Nanobody variants against 2,3,4,5-tetrahydropyridine-2-carboxylate N-succinyltransferase

The target, 2,3,4,5-tetrahydropyridine-2-carboxylate N-succinyltransferase from Pseudomonadota: MGIGGVLEPLQANPTIIEDNCFIGARSEVVEGVIVEENSVISMGVYIGQSTKIYNRETGEVTYGRIPAGSVVVSGSLPSACGKYSLYCAVIVKRVDAKTRAKTGINELLRNAE

The starting nanobody, numbered sequentially along its chain: EVQLVESGGGLVQPGRSLTLSCAASGFTSGIIIMGWYRQAPGKQRELVAAILMIMTTYADSVKGRFTISRDNAKNSIYLQMNSLRPEDTALYYCAIHIITVGPGLPLKKRSYWGQGTQVTVSS

Structure prediction before any mutation:
């Protein structure tokens, strides 16, 4: 399910996918999740309301909302004890709308090991 | 196994057009950046154009003349080359860069290259 609607009268948190977003193959954005404009959800990413969203640049974990201009890939976070890892969505980079096409692609190509 | 199959090169006169195509397969996850590079004799390989979903980037020397596009159903990319000039003569390569996140969250890139297709622009 890629784009969901508001179900009357009970859906307080519809799925919202704002303008110019791309949802990659084999990915799913579940009801209640907001993907803000100009975001790219890569192949094979699941985002539900309880999915940790880890911002690689800030270290912050959030839920339910992919901020504008996010490039998102699947990943995992180690548990506190280090004995297992848990699935998460990872924001690898955010780009602004005015410069995102050139800056985003070129930075990803340069900065990945 | 990632596979790339290129076509579309040739010999053309200045001012004419060519379309390069590249069919890709063998990937199921990650950030997929696809693009075209070129290498003229004695020069380093340079990025011509790349596409990530709806985002595109172009070398300044081709901006306004070349357009990259993607057919998601076929996993194919195209380079429409208009108003060709002799300085566009080069071996053009299709490339895929797959970016993933590994344990500990580093960005990792694997790159795959086509065999190249020759474009020659000659008066």
């Amino acid at each position: 399910m890629g784009i969901g609607g508001v179900l009357e009268p009970l859906q307080a948190n519809p799925t919202i996918i704002e303008d110019n977003c791309f949802i990659g193959a084999r990915s799913e954005v579940v009801e209640g999740v907001i993907v803000e404009e100009n975001s790219v959800i890569s192949m094979g990413v699941y985002i539900g309301q309880s999915t940790k969203i880890y911002n690689r640049e800030t270290g912050e974990v959030t839920y339910g909302r992919i901020p504008a201009g996010s490039v998102v890939v699947s990943g995992s976070l180690p548990s506190a004890c280090g004995k297992y890892s848990l699935y998460c969505a990872v924001i690898v980079k955010r780009v602004d709308a005015k410069t995102r096409a050139k800056t985003g692609i070129n930075e990803l190509l340069r900065n990945a090991e | 196994e990632v596979q790339l199959v290129e076509s579309g090169g040739g010999l053309v006169q200045p001012g004419r057009s060519l379309t390069l195509s590249c069919a890709a397969s063998g990937f199921t996850s990650g950030i997929i950046i696809m693009g075209w590079y070129r290498q003229a004799p004695g020069k380093q390989r340079e990025l011509v154009a790349a596409i990530l979903m709806i985002m595109t980037t172009y070398a300044d020397s081709v901006k306004g003349r070349f357009t990259i596009s993607r057919d998601n159903a076929k996993n194919s990319i195209y380079l429409q080359m208009n108003s060709l000039r002799p300085e566009d003569t080069a071996l053009y390569y299709c490339a895929i860069h797959i970016i993933t996140v590994g344990p500990g969250l580093p960005l990792k890139k694997r790159s795959y290259w086509g065999q190249g297709t020759q474009v020659t622009v000659s008066s």

Nothing was measured at the bench; all structures and effects on binding are computed predictions.

The first variant changed the binder's isoleucine 99 to aspartate. In CDR3, the isoleucine lay against target Leu108 and Ala112. The variant ranked far lower than the starting design, which remained the template, and it could not be placed reliably on the target. Burying a carboxylate against two nonpolar side chains probably cost too much in lost hydration.

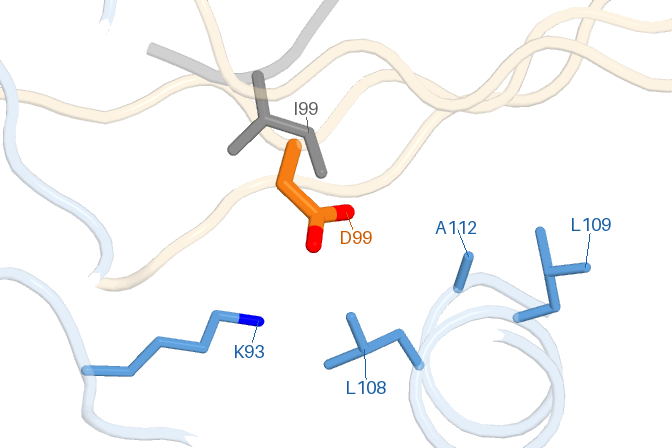
Isoleucine 99 to aspartate, with the old side chain in gray, the new one in orange, and target Lys93, Leu108, Leu109 and Ala112 in blue. The close-ups each come from a single predicted structure, whose polar contacts are dashed; the description keeps to bonds found in a majority of the models.

Further along CDR3 came leucine 107 to tyrosine. The leucine touched target Arg56, Val92 and Ala112, and its backbone hydrogen-bonded to that of target Glu113. This was a far poorer predicted binder, with no dependable pose. The rigid phenol ring may have been too large for the leucine's space.

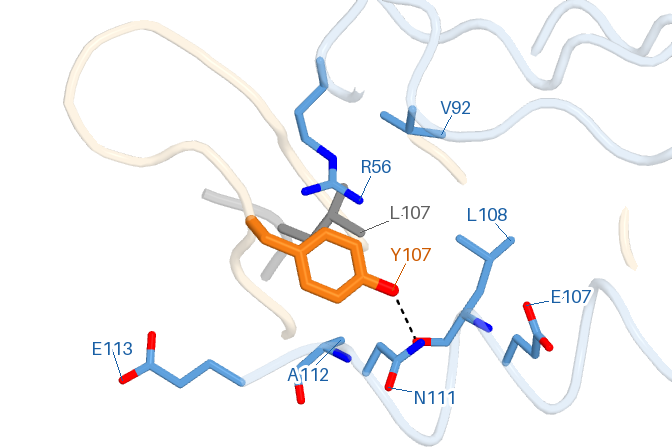
Leucine 107 to tyrosine, near target Arg56, Val92, Ala112 and Glu113.

Leucine 107 to methionine altered the same contact with target Arg56, Val92 and Ala112. It ranked lower than the template, and again the binding geometry was uncertain. Since both an aromatic ring and a flexible nonpolar chain fell short, the site seemed to prefer leucine's compact, branched shape.

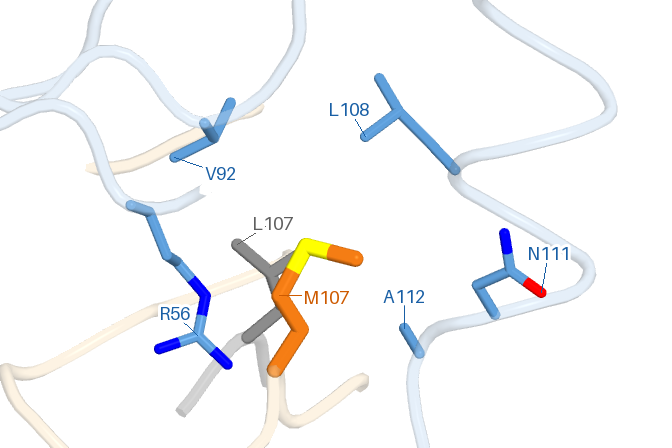
Leucine 107 to methionine, with target Arg56, Val92 and Ala112.

In CDR1, isoleucine 31 to leucine replaced a side chain resting on the target's strand residues Val71 and Val73. The variant ranked higher and became the template. Leu31 kept both valines and also reached target Ser42, although binder Ile33 lost contact with target Leu108. Moving the branch one carbon outward probably fitted the same nonpolar volume better to this surface.

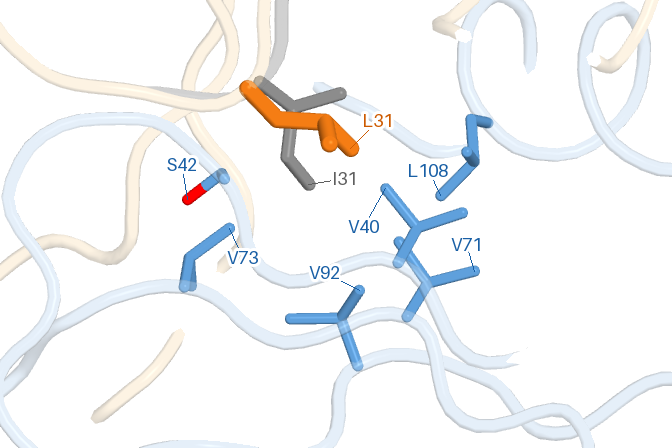
Isoleucine 31 to leucine, among target Val40, Ser42, Val71 and Val73.

Serine 29 to tyrosine changed a CDR1 residue that only grazed target Met43. The ranking stayed about level, and the replacement was not kept. The tyrosine did no more than graze Met43 itself, so its ring apparently found little to cover. Elsewhere, binder Ile33 regained target Leu108, while binder Ile99 lost target Leu108 and Ala112.

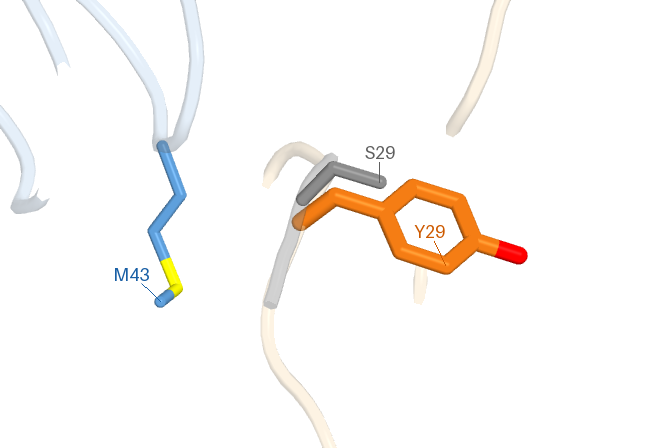
Serine 29 to tyrosine, beside target Met43.

The next replacement was glycine 30 to glutamate, where the CDR1 backbone hydrogen-bonded to the backbone of target Met43. The result was a much poorer predicted binder. No trustworthy pose emerged, but a close approach between two main chains could plausibly leave no room for a charged side chain, or require torsion angles that favor glycine.

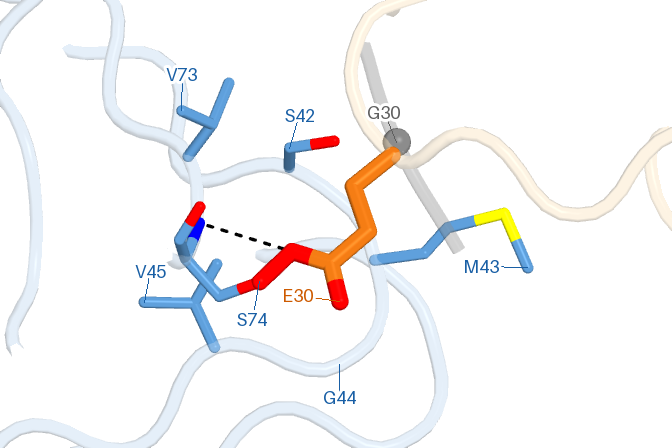
Glycine 30 to glutamate, with target Ser42, Met43, Gly44 and Ser74.

Lysine 109 to proline affected a CDR3 residue that donated a hydrogen bond to the backbone of target Leu109 and leaned on target Ala112. This variant ranked far lower and had no well-defined placement. Proline cannot donate a hydrogen bond, and its ring restricts the main chain; either property could have been responsible.

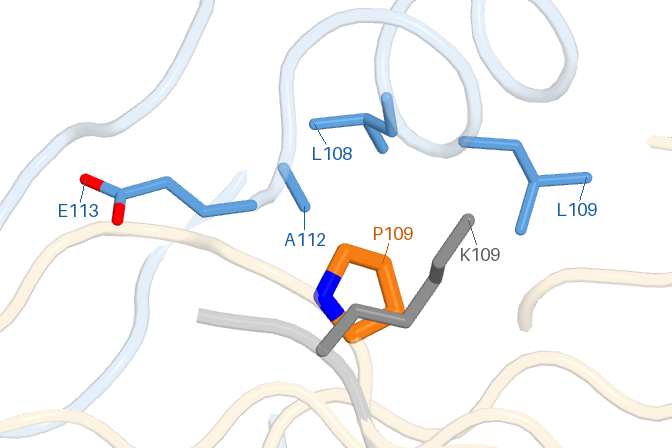
Lysine 109 to proline, superimposed on the template's pose, with target Leu108, Leu109, Ala112 and Glu113.

In CDR2, methionine 53 to alanine shortened a side chain that sat against target Phe22 and Val40. A better predicted binder resulted, and it became the template, now carrying Leu31 and Ala53. The alanine still touched both target residues, and binder Leu52 gained contact with target Val40, though binder Thr57 lost a hydrogen bond to target Asn106. The methionine may have been bulkier than the site needed, with a methyl group letting the loop settle closer.

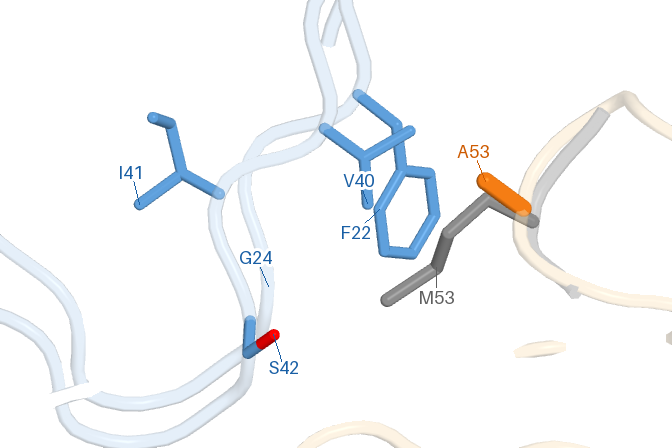
Methionine 53 to alanine, facing target Phe22, Val40 and Ser42.

Isoleucine 54 to threonine changed the adjacent CDR2 residue, which made only glancing contact with target Asn20 and Arg100. Predicted binding was essentially unchanged, so the template stood. The threonine brushed Arg100 alone. This position seemed too peripheral for the added polarity to matter.

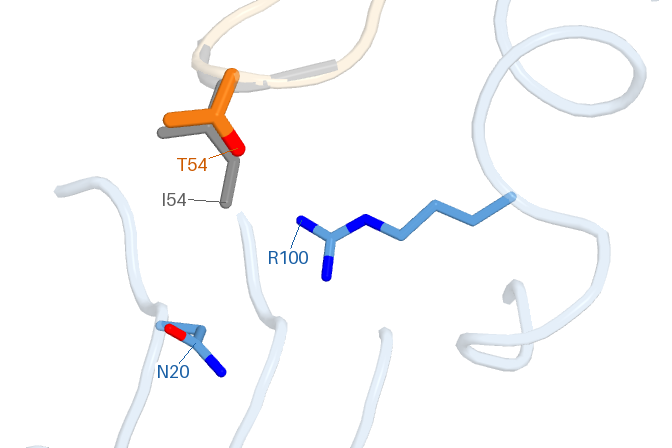
Isoleucine 54 to threonine, with target Asn20 and Arg100.

Valine 101 to phenylalanine enlarged a CDR3 residue seated on target Val73 and Val90. The variant ranked lower. The ring kept Val90 and reached target Tyr54, Arg56 and Gly75, but it left Val73, and binder Leu105 lost its packing against target Tyr54 and Leu77. The phenylalanine probably made its new contacts at the expense of a well-placed neighbor.

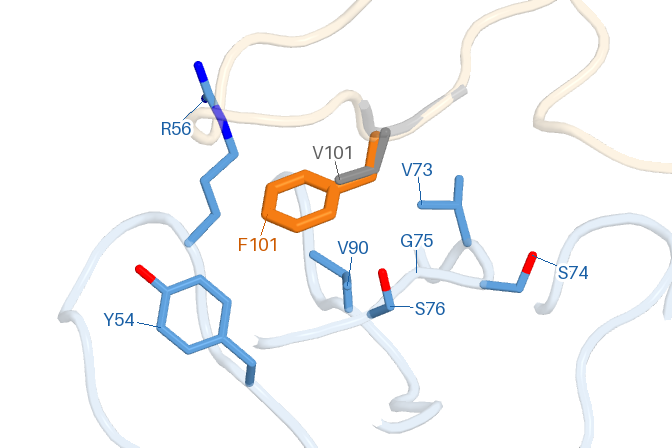
Valine 101 to phenylalanine, among target Tyr54, Arg56, Val73, Gly75 and Val90.

Back in CDR2, threonine 56 to glutamate replaced a residue at the fringe of target Ala101, Lys102 and Ile105. It ranked about the same as the template and was not retained. The glutamate lightly touched Ala101 and Ile105 and formed no salt bridge with Lys102, which may explain why the charge brought no benefit.

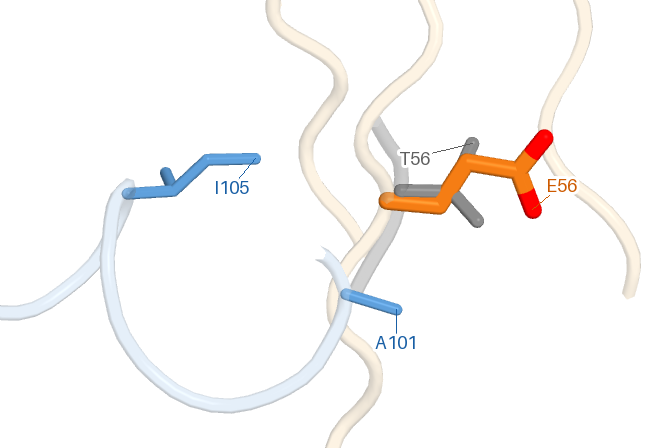
Threonine 56 to glutamate, alongside target Ala101 and Ile105.

Glycine 30 to proline returned to the CDR1 residue whose backbone paired with target Met43. This one ranked far below the template. The hydrogen bond survived, and another formed to target Ser42. Binder Ile33, Ile54 and Thr57 also gained contacts with target Leu108, Asn20 and Lys102, respectively. However, binder Phe27 and Ile32 both came off target Met43, and binder Leu52 came off target Val40. Taken with the glutamate result, this suggested that glycine allowed a loop shape that supported the surrounding packing, and that the hydrogen bond alone was not enough.

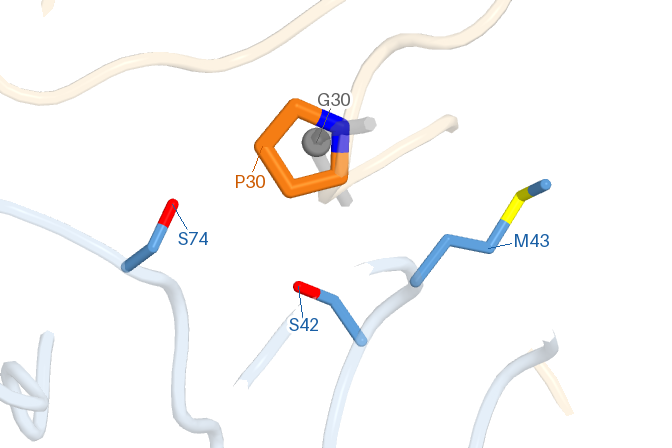
Glycine 30 to proline, with target Ser42, Met43 and Ser74.

Isoleucine 51 to leucine changed a CDR2 residue that just reached target Ile105. The variant was neither a better nor a poorer predicted binder, and the isoleucine stayed. The leucine had no consistent contact with the target, so the original touch probably contributed little.

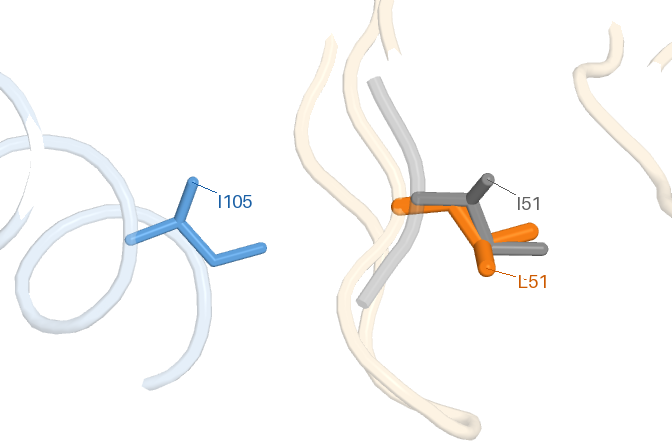
Isoleucine 51 to leucine, shown with target Ile105.

In CDR3, proline 106 to arginine replaced a residue in marginal contact with target Arg56. The variant ranked higher and took over as the template, adding Arg106 to Leu31 and Ala53. The arginine only skimmed target Glu113, so direct contacts did not explain the gain. Longer-range attraction to that glutamate, or release of proline's constraint on the loop, might have contributed.

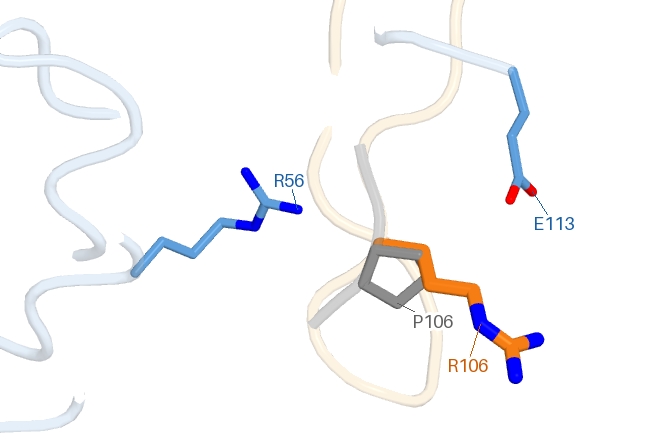
Proline 106 to arginine, with target Arg56 and Glu113.

Lysine 109 to arginine revisited the binder residue that hydrogen-bonded to the backbone of target Leu109 and touched target Ala112. The ranking hardly moved, and the template kept its lysine. Arginine preserved the hydrogen bond but lost the Ala112 contact. Set beside the proline variant, this suggested that a donor and an unconstrained backbone mattered more than that packing.

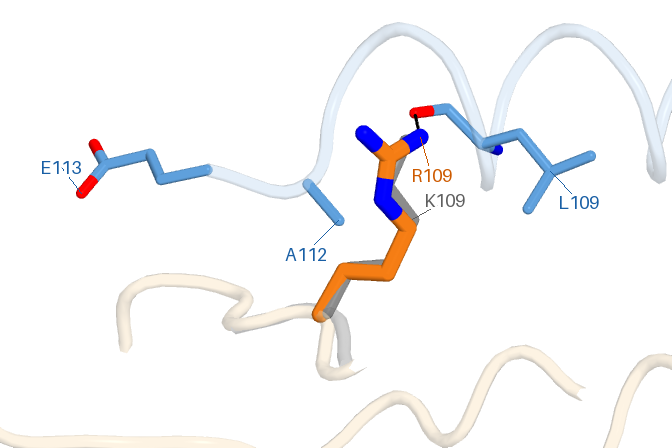
Lysine 109 to arginine, near target Leu109, Ala112 and Glu113.

Phenylalanine 27 to tyrosine added a hydroxyl to the CDR1 ring lying against target Met43. It gave a comparable predicted binder and was not carried forward. The tyrosine lay against Met43 too, so the ring presumably supplied the interaction and the hydroxyl added little.

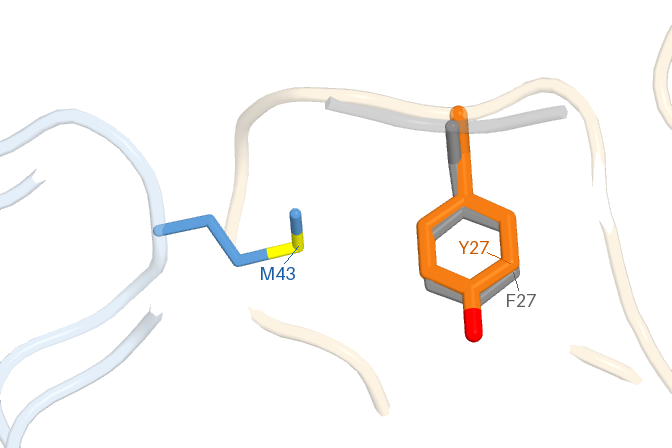
Phenylalanine 27 to tyrosine, next to target Met43.

Serine 29 to methionine again changed the CDR1 position at the edge of target Met43. This variant ranked roughly level with the template, which was left as it was. The methionine made faint contact with target Met43 and Ser74. Binder Ile54 and Met55 gained packing against target Arg100, while binder Leu31 lost target Val73. As with tyrosine, a larger side chain here seemed to find little to hold.

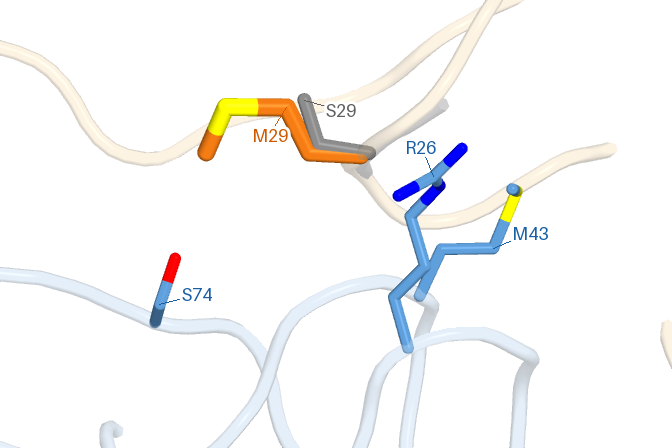
Serine 29 to methionine, with target Arg26, Met43 and Ser74.

The best design overall combined isoleucine 31 to leucine, methionine 53 to alanine and proline 106 to arginine. It ranked far higher than the start, and its interface was predicted with moderate confidence.

Its sequence: EVQLVESGGGLVQPGRSLTLSCAASGFTSGLIIMGWYRQAPGKQRELVAAILAIMTTYADSVKGRFTISRDNAKNSIYLQMNSLRPEDTALYYCAIHIITVGPGLRLKKRSYWGQGTQVTVSS

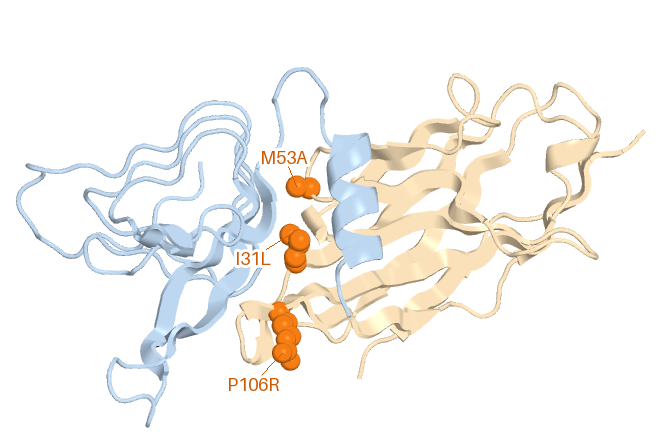
The whole final complex, with the target in pale blue, the binder in pale orange, and binder Leu31, Ala53 and Arg106 as orange spheres.

Against this target, the predictions favored closely fitted nonpolar side chains supported by hydrogen bonds to the target's backbone. In CDR1, that meant an aromatic ring at 27 and glycine at 30 against target Met43, with leucine at 31 on target Ser42, Val71 and Val73. In CDR2, alanine suited position 53, opposite target Phe22 and Val40. Binder Ile33, Leu52, Thr57 and His97 covered the helical surface around target Ile105 and Leu109, though none was varied. In CDR3, the predictions favored branched aliphatic residues, with isoleucine at 99, valine at 101 and leucine at 107, along with arginine over proline at 106 and either lysine or arginine as the donor at 109.

Binder positions 29, 51, 54 and 56 were indifferent to the replacements tried. The changes to avoid, by these predictions, were a negative charge at 99, an aromatic ring at 101 or 107, methionine at 53 or 107, proline at 109, and the loss of glycine at 30.